The target is a CN hydrolase domain-containing protein.

Target sequence: MGRTVTVATTQMTCSWDIEENLAKAEQNVRAAAAAGANIILLQELFEAPYFCQEQLAKHYALANPVEGNPLIERFARLAKELGVVLPISFFERAGNAYFNSLVVIDADGMTVGLYRKSHIPDGPGYQEKFYFSPGDTGFKPFDTSFGRIGVLICWDQWFPEAARCLALQGAELLFYPTAIGSEPPPAPPVSSYLHWQRVMAGHSGASMVPVIAANRMGREVFDASEITFYGWKWLPAPQWRP

Starting binder sequence: GEILIEVPDSVQLPLLVEPPPDGGVHVVTFSDEDGRRRIRVRTPADSEPRVEAEASDPDALRIRRRR

Predicted structure:
């Protein structure tokens, strides 16, 4: 029976200065570790603004392979130094295919898993199908120094079978890095925030496991699109056992 | 700020934790001891954690706030 696990979520604005974003993310990770966190969740695709608001070939320059990835190497060193688990979201290139991906880095700095986002959004402001193929890694939990965890990414949250598959395979915690906010004009000004909260609470309630999200923050404006990201991080109540 | 919440294992506790408005770090500790769950929520010094909790037996719910 697990006795104690400390989870942190982080949330930050992003600029086109990649090193500034990475330094800010690292500062948040260090602050969370100093506060006792064992597993620290960063937001989806935190290296840059949510570039999926545009459909531009130049943004493929953000993609890197898993092997030799400087972002993964940087955060692997950080995870080992601090003794923390880090799920790290990034734009992956795999040969001629591209994915919205996440690696789970264990507390010893070793990567124990790769997840490729299975459900890819394709609507105004959230044009991810321009960049990403649907993931091919399935829904499998990863064993870490602080428990067996499930990881999903943003739009996966609308598909309850993803969370349920992970729970049935023994995930003790479910993590969702996200980038969710307003719908850009000319969409009606209806907020999806309460719907999002209800769906996430549903995952936690149905599977009796904690569900943790870390969302991008701020207002990001592009030529033909703008999104204000919700400042809400969802940390549903823990279930009977961690 | 900091909130400590204690509930028995037999009590369902849907917990909503509101993040700080300016971003940053939000830390939640889950622990289980002697049939009681403890949830500690910490936020940056200039913010207060907001917690919504619903228990089937509200008298079984213990909440302490630290200043």
């Amino acid at each position: 029976m697990g006795r104690t696990v400390t989870v942190a979520t982080t949330q930050m604005t992003c600029s086109w200065d990649i090193e500034e974003n990475l330094a800010k993310a690292e500062q948040n990770v260090r602050a969370a570790a100093a506060a006792g966190a064992n597993i620290i969740l960063l937001q989806e695709l935190f290296e840059a603004p949510y570039f999926c608001q545009e459909q531009l070939a130049k943004h493929y320059a953000l993609a890197n392979p898993v092997e030799g990835n400087p972002l993964i190497e940087r955060f692997a060193r950080l995870a080992k130094e601090l003794g923390v688990v880090l799920p790290i979201s990034f734009f992956e290139r795999a040969g001629n295919a591209y994915f919205n991906s996440l690696v789970v880095i264990d507390a010893d700095g070793m990567t124990v898993g790769l997840y490729r986002k299975s459900h890819i959004p394709d609507g105004p402001g959230y044009q991810e199908k321009f960049y990403f193929s649907p993931g091919d890694t399935g829904f499998k939990p990863f064993d870490t120094s602080f428990g067996r965890i499930g990881v999903l990414i943003c739009w996966d949250q609308w598909f309850p079978e993803a969370a349920r598959c992970l729970a049935l395979q023994g995930a003790e915690l479910l993590f969702y890095p996200t980038a969710i906010g307003s719908e850009p004009p000319p969409a009606p000004p209806v907020s999806s925030y309460l719907h999002w909260q209800r769906v996430m609470a549903g995952h936690s309630g149905a599977s009796m496991v904690p569900v943790i999200a870390a969302n991008r923050m701020g207002r990001e404006v592009f030529d033909a699109s703008e999104i204000t990201f919700y400042g809400w991080k969802w940390l549903p109540a823990p279930q009977w056992r961690p | 700020g900091e909130i400590l919440i204690e509930v028995p294992d037999s009590v369902q506790l849907p917990l909503l934790v509101e993040p700080p408005p300016d971003g940053g770090v939000h830390v939640v500790t889950f622990s289980d001891e002697d049939g009681r769950r403890r949830i500690r929520v910490r936020t940056p010094a200039d913010s207060e954690p907001r917690v919504e909790a619903e228990a089937s037996d509200p008298d079984a719910l213990r909440i302490r706030r630290r200043r």

Nothing here is tested at the bench: all structures and effects on binding are computed predictions.

## Round 1: V25I/H26A

Consider V25I/H26A. Does it raise, lower or preserve predicted binding? It raises it greatly, and this design becomes the running best.

The binder's Val25, in a loop, rests against target Asn28 and Ala32; the larger isoleucine also reaches Thr10 and Ala31. On the adjoining binder strand, Ala26 keeps histidine's backbone hydrogen bond to target Thr9 and adds contact with Trp232. Closer nonpolar packing may explain the gain, though neither substitution is tested alone.

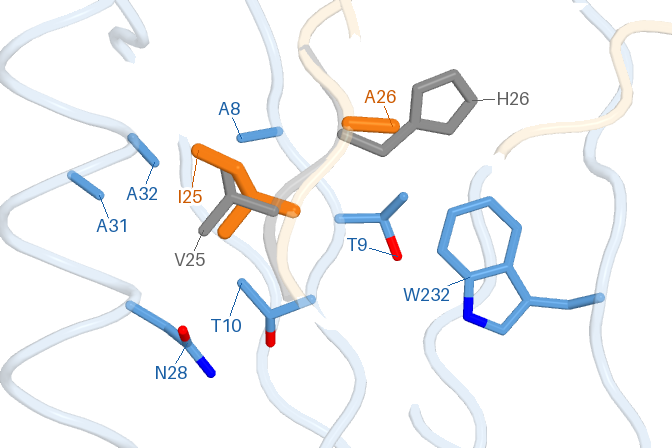
V25I/H26A near target Thr9, Thr10, Asn28, Ala31 and Trp232, with old side chains gray, new ones orange and target residues blue. In every panel, a dashed line is a polar contact in that particular model; the text counts only contacts that most of the models share.

## Round 2: L4D/V28I/D32R/D59A

Is L4D/V28I/D32R/D59A predicted to impair binding? No, it improves predicted binding, and all four substitutions are carried forward.

Binder Ile28 retains valine's backbone bond to target Val7, while its extra carbon accompanies new packing against Val7 and Trp234. Binder Arg32 loses aspartate's backbone bond to target Arg3, and positions 4 and 59 make no lasting contact. Ile28 is a plausible contributor, but is not isolated.

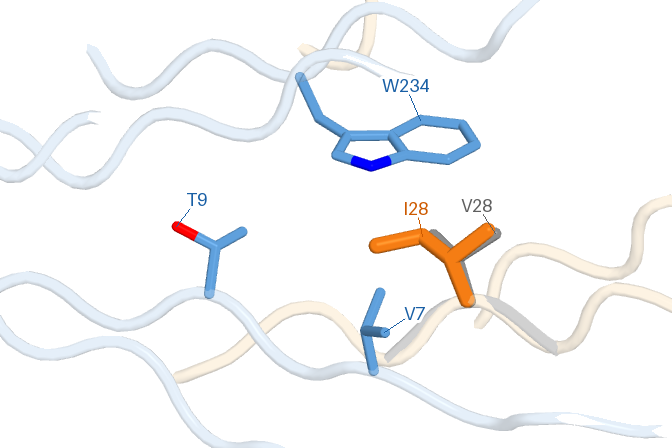
V28I beside target Val7, Thr9 and Trp234.

## Round 3: E52L

Can you tell whether E52L damages the modelled interface? It likely benefits binding a great deal, giving a new running best.

The binder's strand residue Glu52 only grazes target Gln197, whereas leucine packs against it, perhaps because an uncharged side chain is easier to bury. The binder shifts: its Gln12 meets target Met208 and its Pro14 meets Ser204 and Gly205, while its Pro19 and Ala26 leave Trp232.

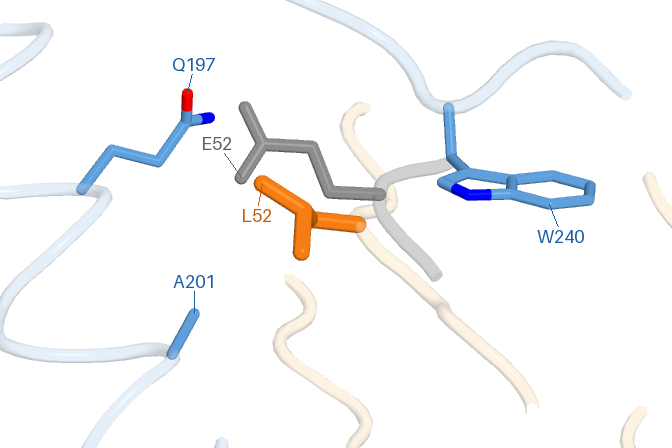
E52L near target Gln197, Ala201 and Trp240, with the old binder laid onto the new pose.

## Round 4: A26G

Does A26G make the binder stickier in the model? No, it is predicted to be much less sticky.

The backbone bond to target Thr9 survives, but binder Val17 loses target Ile212, and binder Arg50 loses its bond to Tyr230. Glycine's flexibility may loosen the strand.

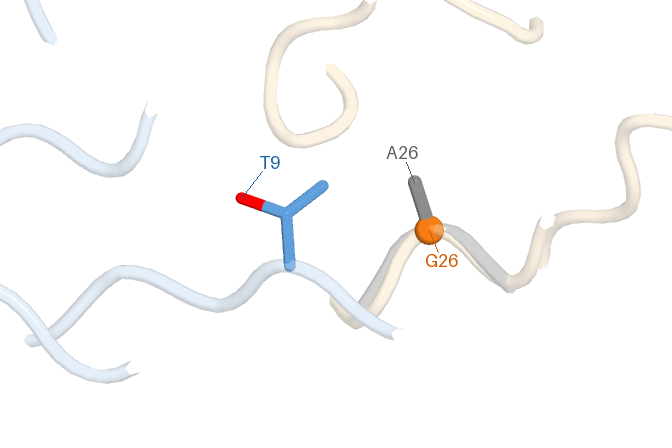
A26G beside target Thr9.

## Round 5: L61F

Does L61F represent an improvement in predicted binding? No, a regression.

Neither side chain at this binder loop position holds a steady target contact. Binder Val17 loses its packing on target Ile212, but the local contacts do not explain why.

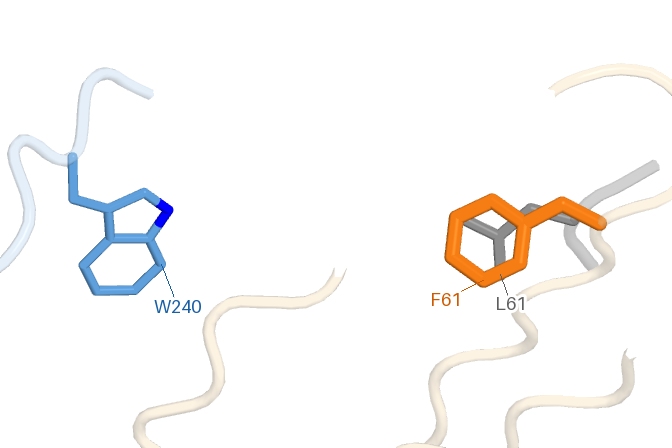
L61F with target Trp240.

## Round 6: I25N/L61R

Consider I25N/L61R. Does predicted binding rise, fall or hold? It falls sharply.

Binder Asn25 keeps contact with target Thr10 and hydrogen-bonds to the Asn28 backbone, but gives up isoleucine's packing on Asn28 and Ala31. Binder Arg61, like leucine, stays off the interface. The pose moves, and binder Leu15 loses its backbone bond to target Val211. A polar residue may suit position 25 poorly, though Arg61 could also contribute.

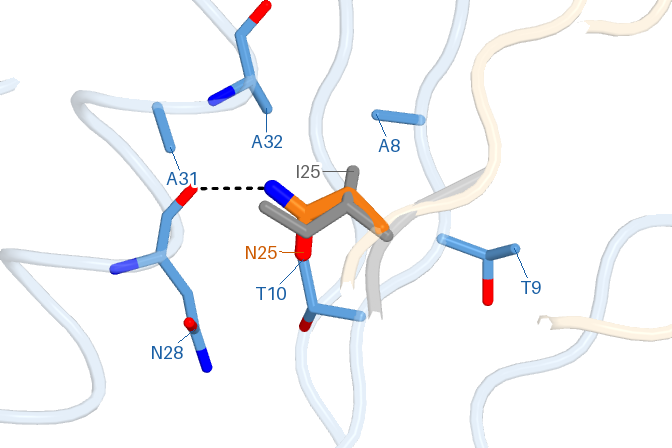
I25N among target Thr10, Asn28, Ala31 and Ala32.

## Round 7: I28V/V51K

Does I28V/V51K impair binding in the model? Yes, predicted binding is severely impaired.

Returning binder position 28 to valine keeps the backbone bond to target Val7 but removes the packing there. Binder Lys51, like the valine it replaces, merely brushes target Pro238. The result fits a preference for Ile28, without clearing the added charge at 51.

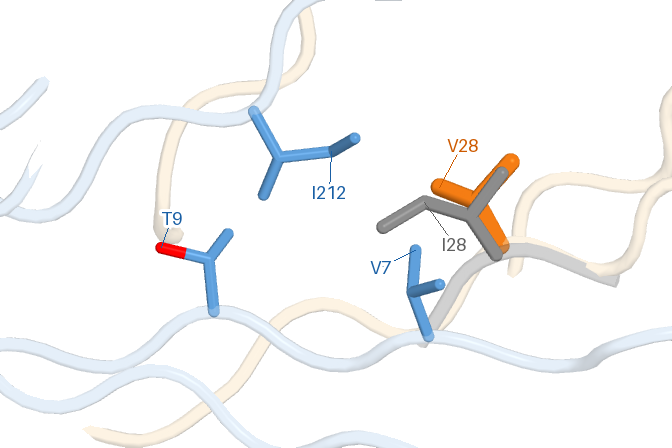
I28V beside target Val7, Thr9 and Ile212.

## Round 8: P14E/D22Y/E48A/L52F

Would you expect P14E/D22Y/E48A/L52F to damage the interface? Yes, predicted binding suffers.

Binder Pro14 lies against target Ser204, Gly205 and Met208, an uncharged patch that glutamate abandons as the pose shifts. Binder Phe52 loses leucine's contact with target Gln197. Positions 22 and 48 contribute little contact before or after, so the lost packing is the likelier cause.

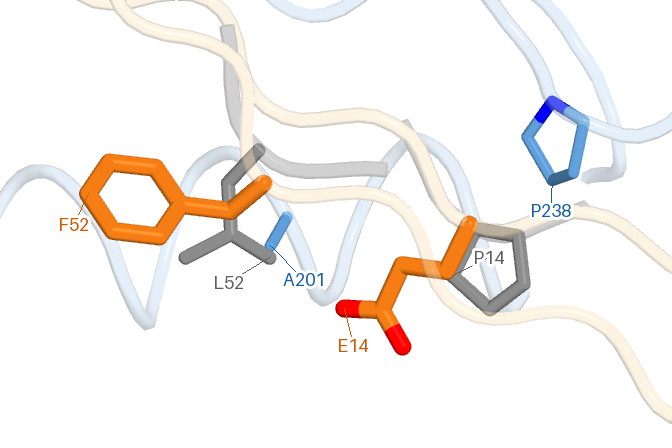
P14E and L52F with target Ala201 and Pro238, the old binder laid onto the new pose.

## Round 9: V17E/G23E/A53L/L61E

Is the binder predicted to be stickier with V17E/G23E/A53L/L61E? No, far less sticky.

It adopts a different pose. Binder Glu17 loses valine's backbone bonds to target Val211 and Ala213 and its packing on Ile212, a poor neighbour for a charge. Binder Leu53 trades alanine's bond to target Trp240 for contact with Pro238, and position 61 remains uninvolved. Replacing the binder's marginal Gly23 brings a salt bridge to target Lys24 and hydrogen bonds to Thr13, apparently too little to compensate.

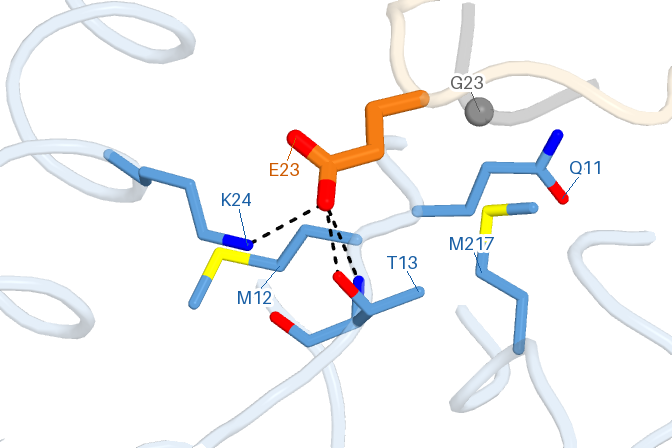
G23E near target Met12, Thr13, Lys24 and Met217.

## Round 10: P20H/P21D/S31Q/V51I

Is P20H/P21D/S31Q/V51I an improvement in computed binding? No, a large regression.

The binder's Pro20 and Pro21 make backbone bonds to target Gln11 and Lys233, respectively. Both bonds disappear and the pose shifts, perhaps because the rigid prolines hold this loop in shape. Binder Gln31 also loses serine's packing on target Thr4, and Ile51 makes no steady contact.

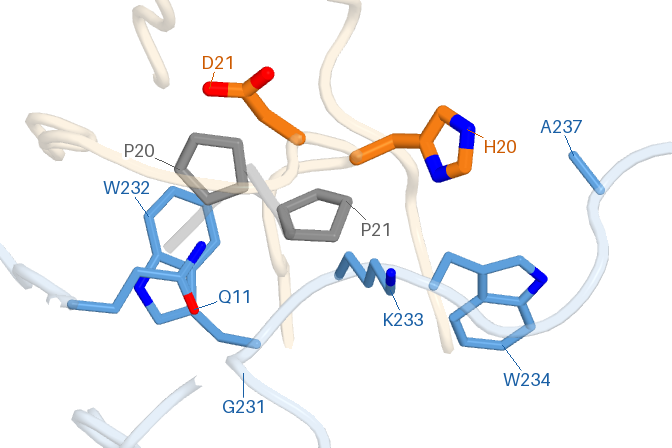
P20H and P21D near target Gln11, Trp232 and Lys233.

## Round 11: E54V

Consider E54V. Does it raise, lower or preserve predicted binding? It lowers it greatly.

The binder's loop residue Glu54 packs against target Trp240, and valine does not, possibly because it is too short. The binder shifts, pulling its Gln12 and Pro14 away from target Met208, Ser204 and Gly205.

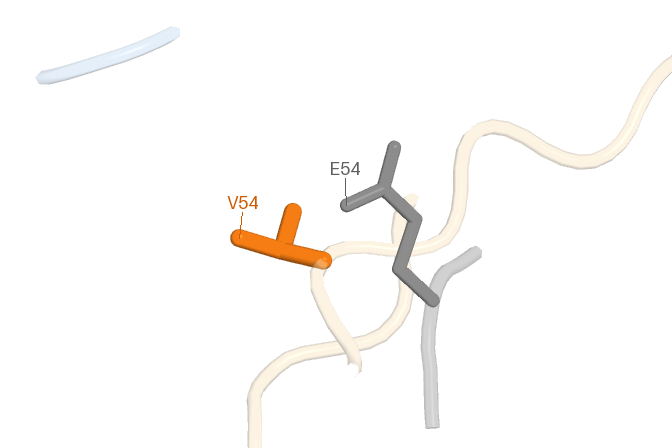
E54V, with the old binder laid onto the new pose and no target residue close enough to draw.

## Round 12: E18S/T29Y/L52F/E54R

Is E18S/T29Y/L52F/E54R expected to impair binding? Yes, predicted binding is badly impaired.

The model cannot place this binder reliably, so its contacts are unknown. In the running best, binder Glu18 hydrogen-bonds to target Tyr193 and Gln197, Thr29 bonds to Thr6, Leu52 packs on Gln197 and Glu54 on Trp240. Serine may be too short and the other replacements too bulky, but their effects cannot be separated.

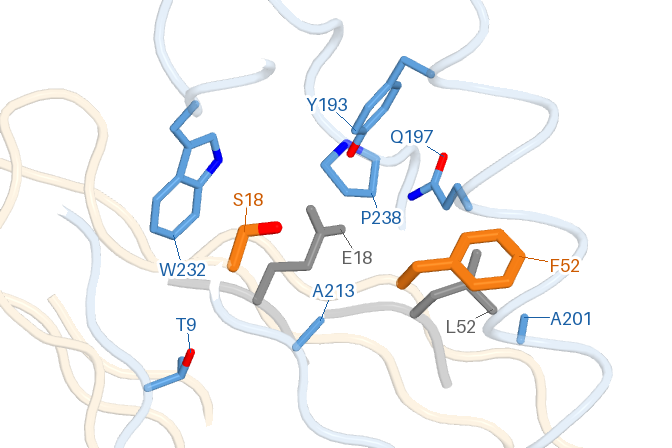
E18S and L52F with target Tyr193, Gln197 and Trp232.

## Round 13: A53I

Can you say whether A53I damages the modelled interface? It does: binding likely suffers.

Binder Ala53 makes a backbone hydrogen bond with target Trp240, which isoleucine only skims. A larger side chain may keep the backbone from approaching closely.

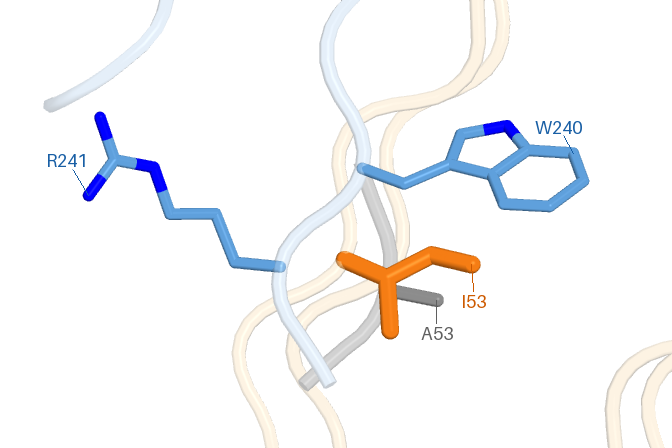
A53I beside target Trp240 and Arg241.

## Round 14: V17S/D22P/P49I/E54A

Does V17S/D22P/P49I/E54A make for a stickier binder in the model? No, it is predicted to be far less sticky.

No trustworthy pose emerges. The substitutions remove the binder side chains that pack on target Ile212 (Val17) and Trp240 (Glu54), which may be the cause. Binder Asp22 and Pro49 have little or no target contact, but moving prolines could reshape their loops.

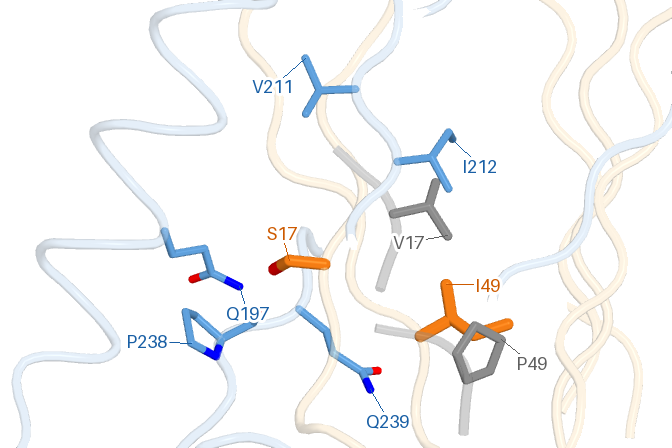
V17S and P49I near target Val211, Ile212 and Pro238, with the variant laid onto the earlier design's pose.

## Round 15: L15Y/L16M/I25F/L52F

Does L15Y/L16M/I25F/L52F improve predicted binding? No, it is a major regression.

Binder Tyr15 loses leucine's backbone bonds to target Ser204 and Val211. Binder Met16 keeps target Gln197 but loses Met200 and Val211. Binder Phe25 leaves target Asn28 for Ala32 and Ala35, and Phe52 adds Trp234. The pose shifts, and these new contacts seemingly cannot offset the disrupted strand pairing.

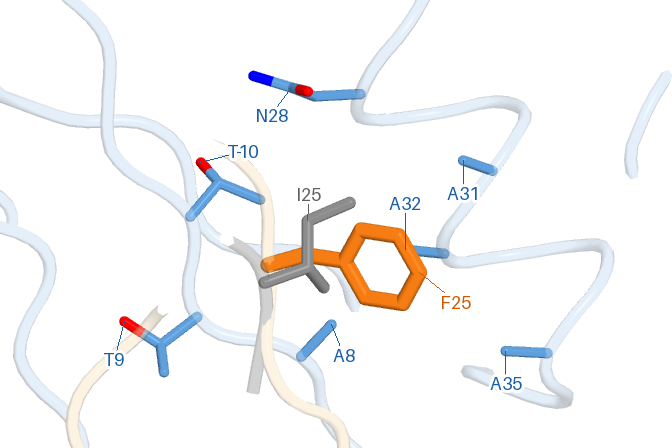
I25F among target Thr10, Ala31, Ala32 and Ala35.

## Round 16: L16M/A53V

Consider L16M/A53V. Does predicted binding rise, fall or hold? It falls steeply.

Binder Met16 again lacks leucine's contacts with target Met200 and Val211, and the pose shifts. Binder Val53 loses the bond to target Trp240, as leucine and isoleucine do there, suggesting little room, although either substitution could drive the drop.

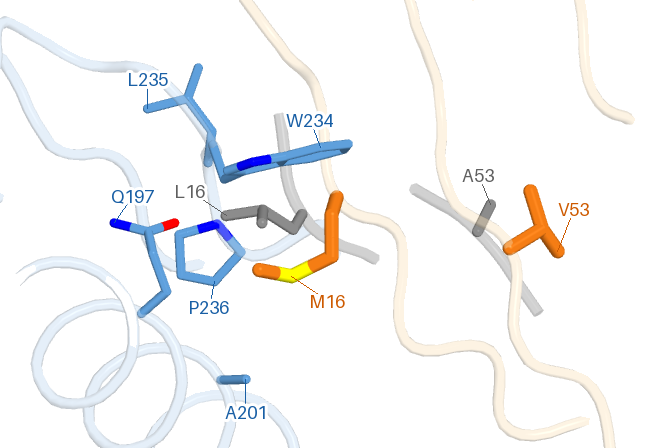
L16M/A53V near target Gln197, Ala201 and Trp234, with the old binder laid onto the new pose.

## What the target asks of a binder

The best design overall comes from round 3. It carries L4D/V25I/H26A/V28I/D32R/E52L/D59A and is predicted to bind far better than the start, with a confidently modelled interface.

Final binder sequence: GEIDIEVPDSVQLPLLVEPPPDGGIAVITFSREDGRRRIRVRTPADSEPRVLAEASDPAALRIRRRR

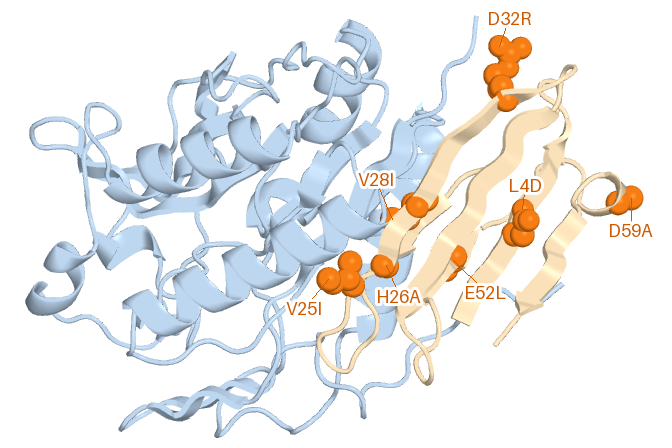
The final complex, with the target pale blue, the binder pale orange and side chains that differ from the start as orange spheres.

The predictions favor backbone pairing along two target strands: binder Leu15 and Val17 with target Val211 and Ala213, and binder Ala26, Ile28 and Phe30 with target Thr9, Val7 and Val5. Around these, they favor medium-sized aliphatic side chains at binder positions 15, 16, 17, 25, 28 and 52, and prolines at 14, 20 and 21. Binder Glu18 supplies hydrogen bonds to target Tyr193 and Gln197, while a small Ala53 and a longer Glu54 engage target Trp240.

The clearest support, from single substitutions, is for leucine over glutamate at binder position 52, and against glycine at 26, isoleucine at 53, valine at 54 and phenylalanine at 61. Combined substitutions suggest, less firmly, avoiding polar residues at 14, 17 and 25, aromatic ones at 15, 25 and 52, and methionine at 16.